Researcher: The binder covers a largely helical surface of a DUF6086 family protein from Streptomyces, along with neighbouring loops.

The target sequence is: MSQFFHCDGVTLWNPSNGTARLFLHQVSFYENELALPSGIGPMVDDDAAVDPPVLHAFATALVRWRLTARHPVLSALSDGFVATALVLAERAGRPVPLPDPAAPDGGALGLPAKAGELSRAMTR

The starting minibinder, 65 residues long, is: GEELSSDDEDKLFMRQVLRALEAAKELMDNGDSDDDDDEMKIAEKLYSLLKENFMKFMKEKKKKN

In silico complex, binder last:
Amino acid sequence: MSQFFHCDGVTLWNPSNGTARLFLHQVSFYENELALPSGIGPMVDDDAAVDPPVLHAFATALVRWRLTARHPVLSALSDGFVATALVLAERAGRPVPLPDPAAPDGGALGLPAKAGELSRAMTR
Amino acid sequence: GEELSSDDEDKLFMRQVLRALEAAKELMDNGDSDDDDDEMKIAEKLYSLLKENFMKFMKEKKKKN
Repeated sequence: MSQFFHCDGVTLWNPSNGTARLFLHQVSFYENELALPSGIGPMVDDDAAVDPPVLHAFATALVRWRLTARHPVLSALSDGFVATALVLAERAGRPVPLPDPAAPDGGALGLPAKAGELSRAMTR
Repeated sequence: GEELSSDDEDKLFMRQVLRALEAAKELMDNGDSDDDDDEMKIAEKLYSLLKENFMKFMKEKKKKN
């Protein structure tokens, strides 16, 4: 039992229903917090279309939001989602350039490394 | 291609959420709130969302075993 995230006939990610649901609930949360469309979904018949330029803009804003968040609780809760969104944007052909990792934060300097780890694990 | 199974991917994402929930709880228990109440309200909503979904996911995996 699984879901498909795809663009232009190419499957970007094929997670289980549980993993997809966990991700999509977070998508909805961050769309509200950023007041931006994500370019992901909606999920219809186990398929979610991905709109690459919209996702790129969303992921760019998401990274900016993450790196300017002052509360370490937000940093701790958001890193996994941010990294997952970065993988999808890259797989959609529009990688998000990351700012200089020298900036101080709540301990999330490893976004490129997290995205690399997830990319090896996220099924297509 | 795909060397990891759907179960292994699920475990990775569940572990990621569990670690996030544990780190967030530790920070909240230490009274590490700042003067930005809006960020803390956002954090509390996100914590509840992740916790609820993690618990559902755990129950679903338990039923399959």

How do they meet?

Modeller: Two binder helices lie across hydrophobic target residues, including Leu22, Phe29, Val73, Leu74 and Leu77, with polar contacts around the edges. Every structure and outcome here is computed, with no experimental check.

Researcher: Taking this binder as the working design, does L12R+A43M strengthen or weaken the complex?

Modeller: It is predicted to weaken it greatly. Leu12 in the first helix only grazes the target, while Ala43 in the second sits against target Val73 and Leu74. The variant has no reliable placement, so crowding by methionine is only a guess.

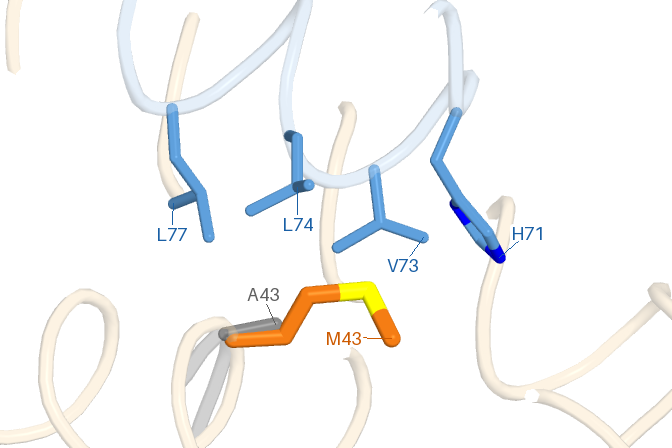
A43M beside target Val73 and Leu74, with the old side chain gray, the new one orange and target residues blue. Dashes in these pictures mark polar contacts in a single prediction; a bond that most other predictions lack is treated as absent in the text.

Researcher: What is the expected outcome of A43H+L46M?

Modeller: Probably much diminished binding, again without a dependable pose. Leu46, a turn beyond Ala43, rests on target Phe29, Tyr30 and Leu77. Bulky, polar histidine and flexible methionine may both fit this greasy patch poorly.

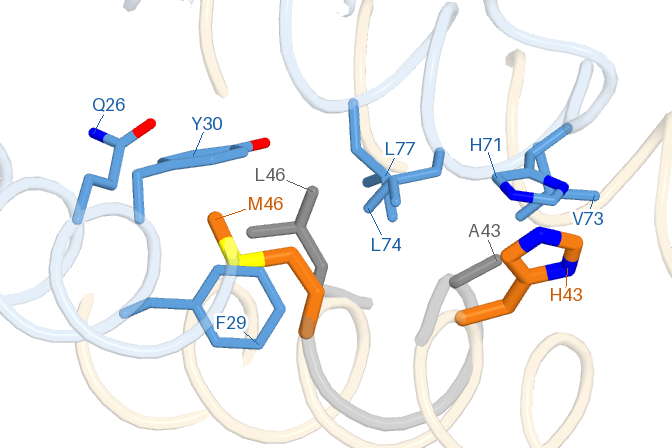
A43H and L46M near target Phe29, Tyr30, Val73, Leu74 and Leu77.

Researcher: Would L12K+L21Y hurt the binder's grip?

Modeller: Yes, predicted binding weakens. In the first helix, Lys12 settles against target Ala121, while Tyr21, like the leucine before it, only brushes target Leu77. Binder Glu9 loses its hydrogen bond to target Trp13, but the cause of the decline is unclear.

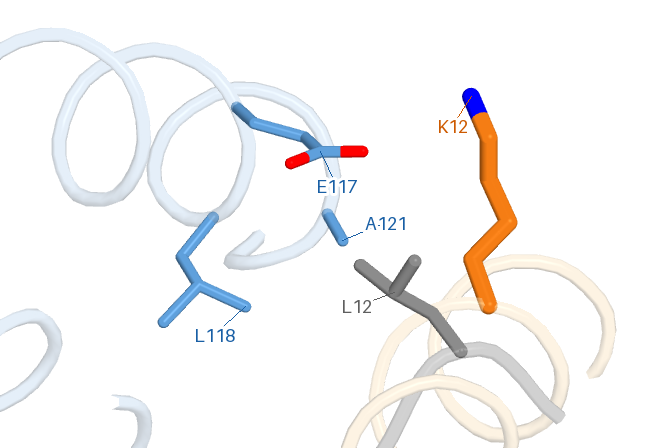
L12K near target Glu117, Leu118 and Ala121.

Researcher: What does L27F+D36P do to binding?

Modeller: Nothing, by prediction. Phenylalanine in the first helix covers target Pro72 and Val73 as leucine does, and loop position 36 makes no lasting contact either way. The working design stays.

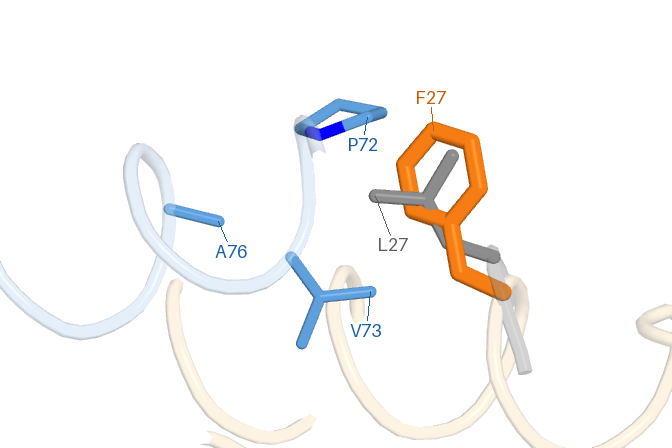
L27F beside target Pro72 and Val73.

Researcher: Is Q16L+D35M harmful or helpful?

Modeller: Very harmful, the prediction suggests. First-helix position 16 trades target Gly80 for Leu118. Loop position 35, previously clear of the target, now skims its Arg70, against which binder Glu39 stops packing. These shifts hardly explain so large a drop.

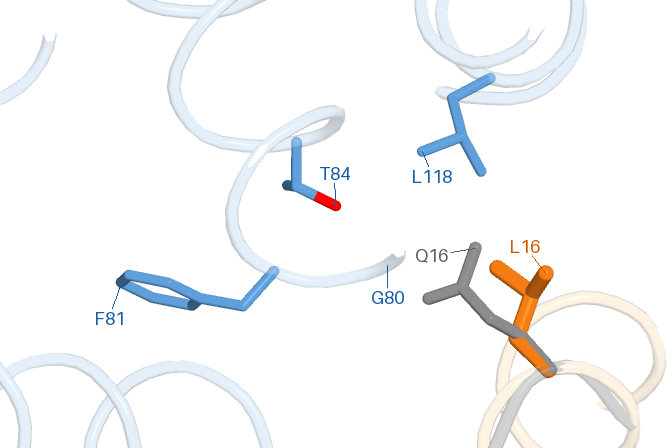
Q16L near target Gly80 and Leu118.

Researcher: In which direction does E2Q+F57T push binding?

Modeller: Nowhere; predicted binding stays put. Position 2 remains off the target. Late in the second helix, Phe57 lies on target Gly18 and Thr19, whereas threonine hydrogen-bonds to the Gly18 backbone and Arg21. Polar contacts may compensate for the lost ring.

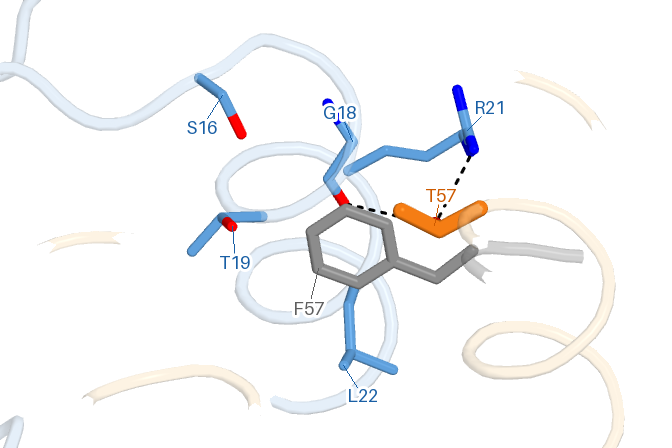
F57T near target Gly18, Thr19 and Arg21.

Researcher: Does Q16I+M40F strengthen or weaken the complex?

Modeller: Neither, as modelled. Ile16 has only glancing contact with target Gly80, and second-helix Phe40 leans on target His71 as methionine does. Losing Gln16 therefore seems tolerable, and we keep the working design.

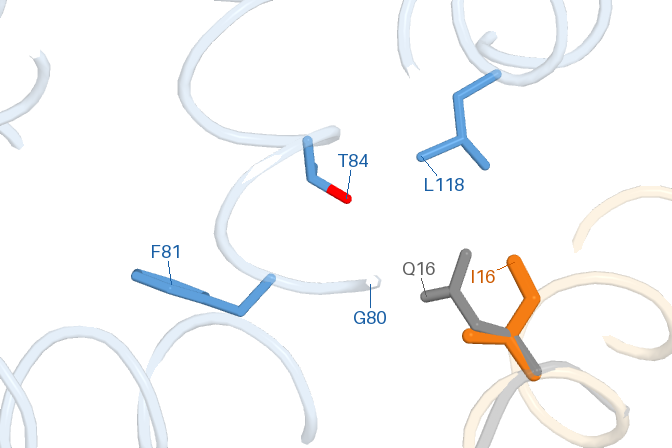
Q16I near target Gly80 and Leu118.

Researcher: What should we expect from E9R+A43P?

Modeller: Probably far weaker binding. First-helix Glu9 hydrogen-bonds to target Trp13 and Thr123; arginine keeps Thr123 but swaps Trp13 for Asn14. Pro43 retains alanine's contacts, and binder Phe13 loses target Thr84 and Leu118. Charge reversal or a proline-distorted helix could be responsible.

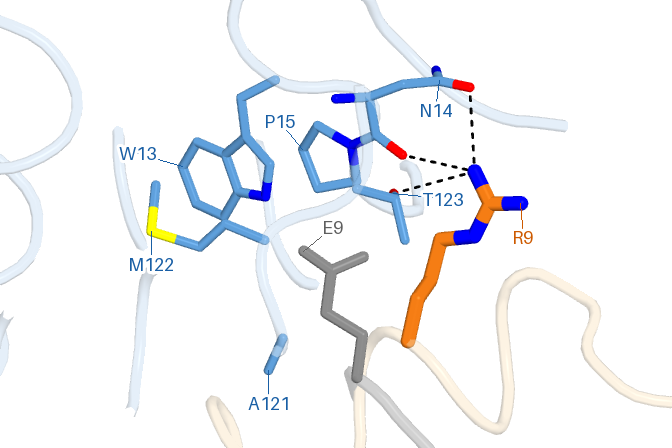
E9R among target Trp13, Asn14 and Thr123.

Researcher: Would R15F+L49Y hurt the grip?

Modeller: Yes, it is expected to loosen. First-helix position 15 stays clear of the target. Second-helix Tyr49 keeps leucine's packing on target His25 and Phe29 and adds a hydrogen bond to the His25 backbone. However, binder Ile42 loses target Phe29 and binder Leu50 loses target Leu77, so the ring may unsettle its neighbours.

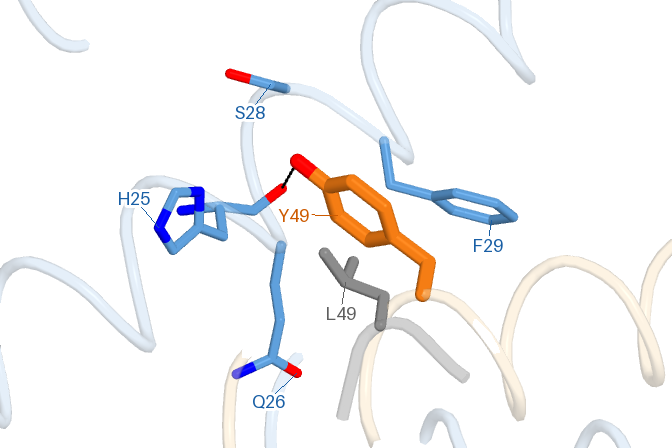
L49Y beside target His25 and Phe29.

Researcher: A verdict on E2D+L50F?

Modeller: Decline, and a steep one in the prediction. Position 2 still makes no steady contact. Second-helix Leu50 sits on target Gln26 and Leu77, and phenylalanine also reaches Leu22. Meanwhile binder Phe13 and Gln16 lose target Thr84 and Gly80, suggesting that the extra bulk displaces the first helix.

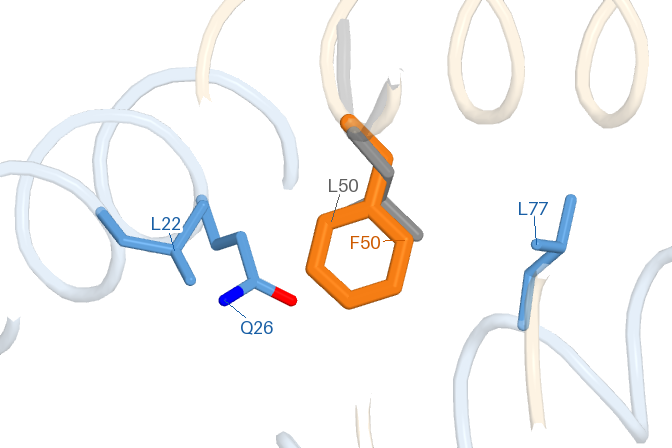
L50F among target Leu22, Gln26 and Leu77.

Researcher: Is S6L+N53Q harmful or helpful?

Modeller: Helpful, according to the prediction. First-helix Leu6 brushes target Ser16, as serine does, and also Thr123. Second-helix Gln53 packs against target His25 just like asparagine. The contacts leave the gain unexplained, though both new residues generally favor helices more. Both join the working design.

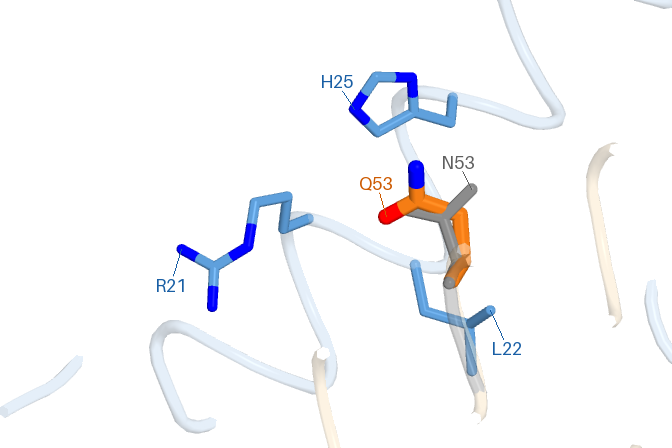
N53Q beside target His25.

Researcher: Which way does K45I+F57P push binding?

Modeller: Sharply downward, as computed. Second-helix Ile45 sits more closely on target Phe29 than lysine does, but Pro57 gives up target Gly18 and Thr19 and merely grazes Arg21. Since threonine is tolerated there, I suspect proline's strain on the helix and lack of compensating hydrogen bonds.

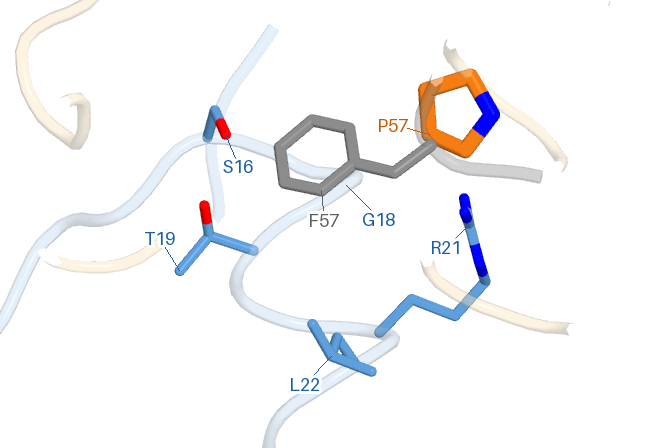
F57P near target Gly18, Thr19 and Arg21.

Researcher: Does L21K+L49W strengthen or weaken the complex?

Modeller: The prediction is severe weakening, with no trustworthy pose. Binder Leu21 hardly meets the target, but might support the binder's own fold. Tryptophan may be too large against target His25 and Phe29, consistent with the tyrosine round.

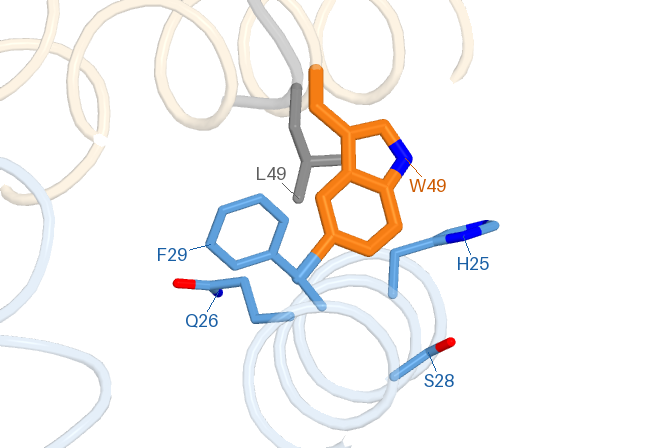
L49W near target His25 and Phe29.

Researcher: What is the expected outcome of L50K+Q53A?

Modeller: Probably a large loss of binding. Lys50 hydrogen-bonds to target Gln26 and the Leu77 backbone, but placing a charge in leucine's hydrophobic site may cost more than those bonds repay. Ala53 also surrenders most of glutamine's contact with target His25.

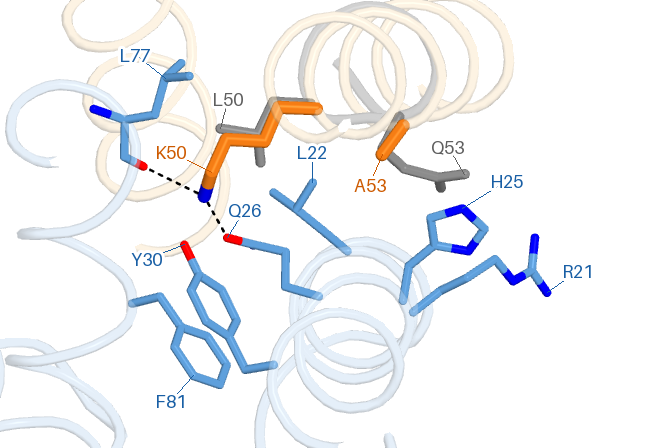
L50K and Q53A near target His25, Gln26 and Leu77.

Researcher: Would D32Y+M40F hurt the grip?

Modeller: No, it is predicted to improve it. Loop residue Asp32 has no steady partner, whereas tyrosine lies on target Pro72, and aromatic rings pack well against proline. Phe40 keeps target His71 but loses Val73. M40F is neutral alongside Q16I, which points to tyrosine without isolating it. Both substitutions carry forward.

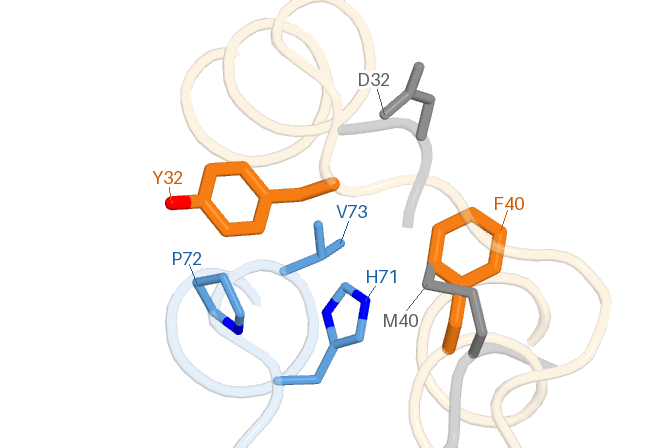
D32Y and M40F beside target His71, Pro72 and Val73.

Researcher: And D10T+L21N?

Modeller: Decline, predicted to be large. First-helix Asp10 hydrogen-bonds to target Ser16 and Thr19, while threonine keeps only Ser16. Asn21 still just skims target Leu77, but asparagine suits helices poorly. Either change could matter.

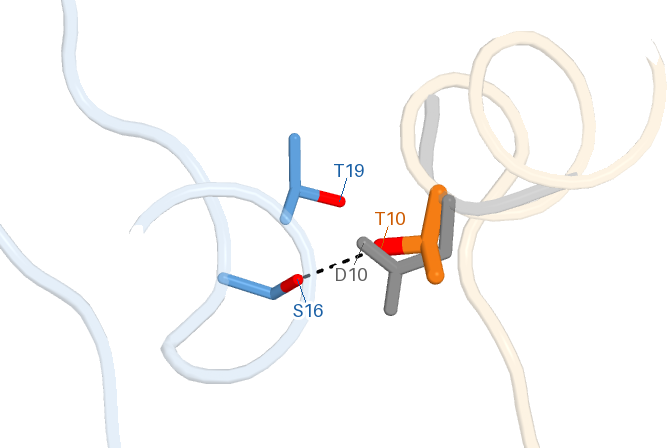
D10T near target Ser16 and Thr19.

Researcher: Is A24M+Y32V harmful or helpful?

Modeller: Harmful, going by the prediction. First-helix Ala24 sits on target Leu77; methionine moves to Val73, while binder Leu27 and Met28 lose target Pro72 and Val73 respectively. Val32 also leaves Pro72. Both crowding and the missing ring are plausible causes.

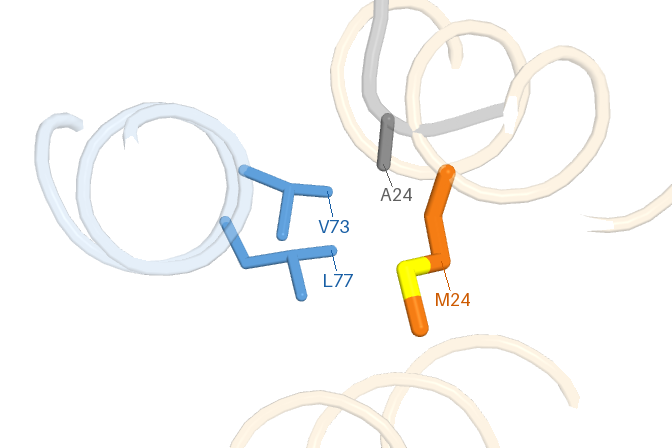
A24M near target Val73 and Leu77.

Researcher: Which design comes out best overall?

Modeller: The one carrying S6L+D32Y+M40F+N53Q, which is predicted to bind better than the start and has a confidently modelled interface.

Its sequence is: GEELSLDDEDKLFMRQVLRALEAAKELMDNGYSDDDDDEFKIAEKLYSLLKEQFMKFMKEKKKKN

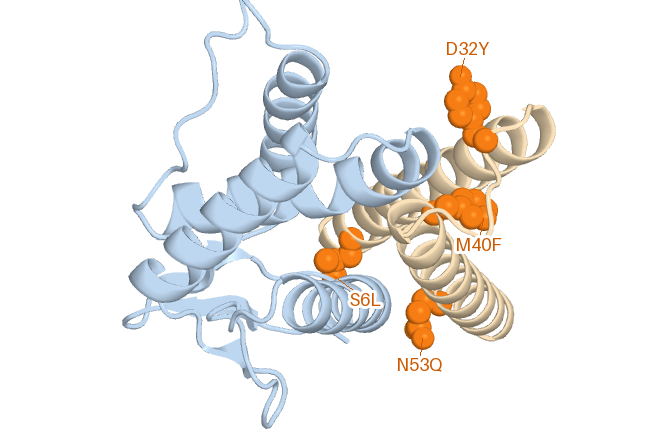
The final complex, with the target pale blue, the binder pale orange and side chains that differ from the start as orange spheres.

Researcher: So what does this target want from a binder?

Modeller: The predictions favor a closely fitted hydrophobic centre. Small binder alanines at 24 and 43 meet target Val73, Leu74 and Leu77, while binder Ile42, Leu46, Leu49 and Leu50 cover the patch around target Phe29 and Leu77. Binder Phe13 spans target Trp13, Thr19 and Leu118.

At the edges, they favor binder Glu9 and Asp10 for hydrogen bonding, Glu39 against the backbone of target Arg70 and His71, and Glu60 paired with target Arg21. They also favor an aromatic at binder position 32 over target Pro72, and Leu6 together with Gln53.

They disfavor bulk at binder positions 24, 43, 49 and 50, charge at 50, proline at 43 or 57, and replacing Leu21. Every substitution comes paired with another, so these individual preferences remain inferences.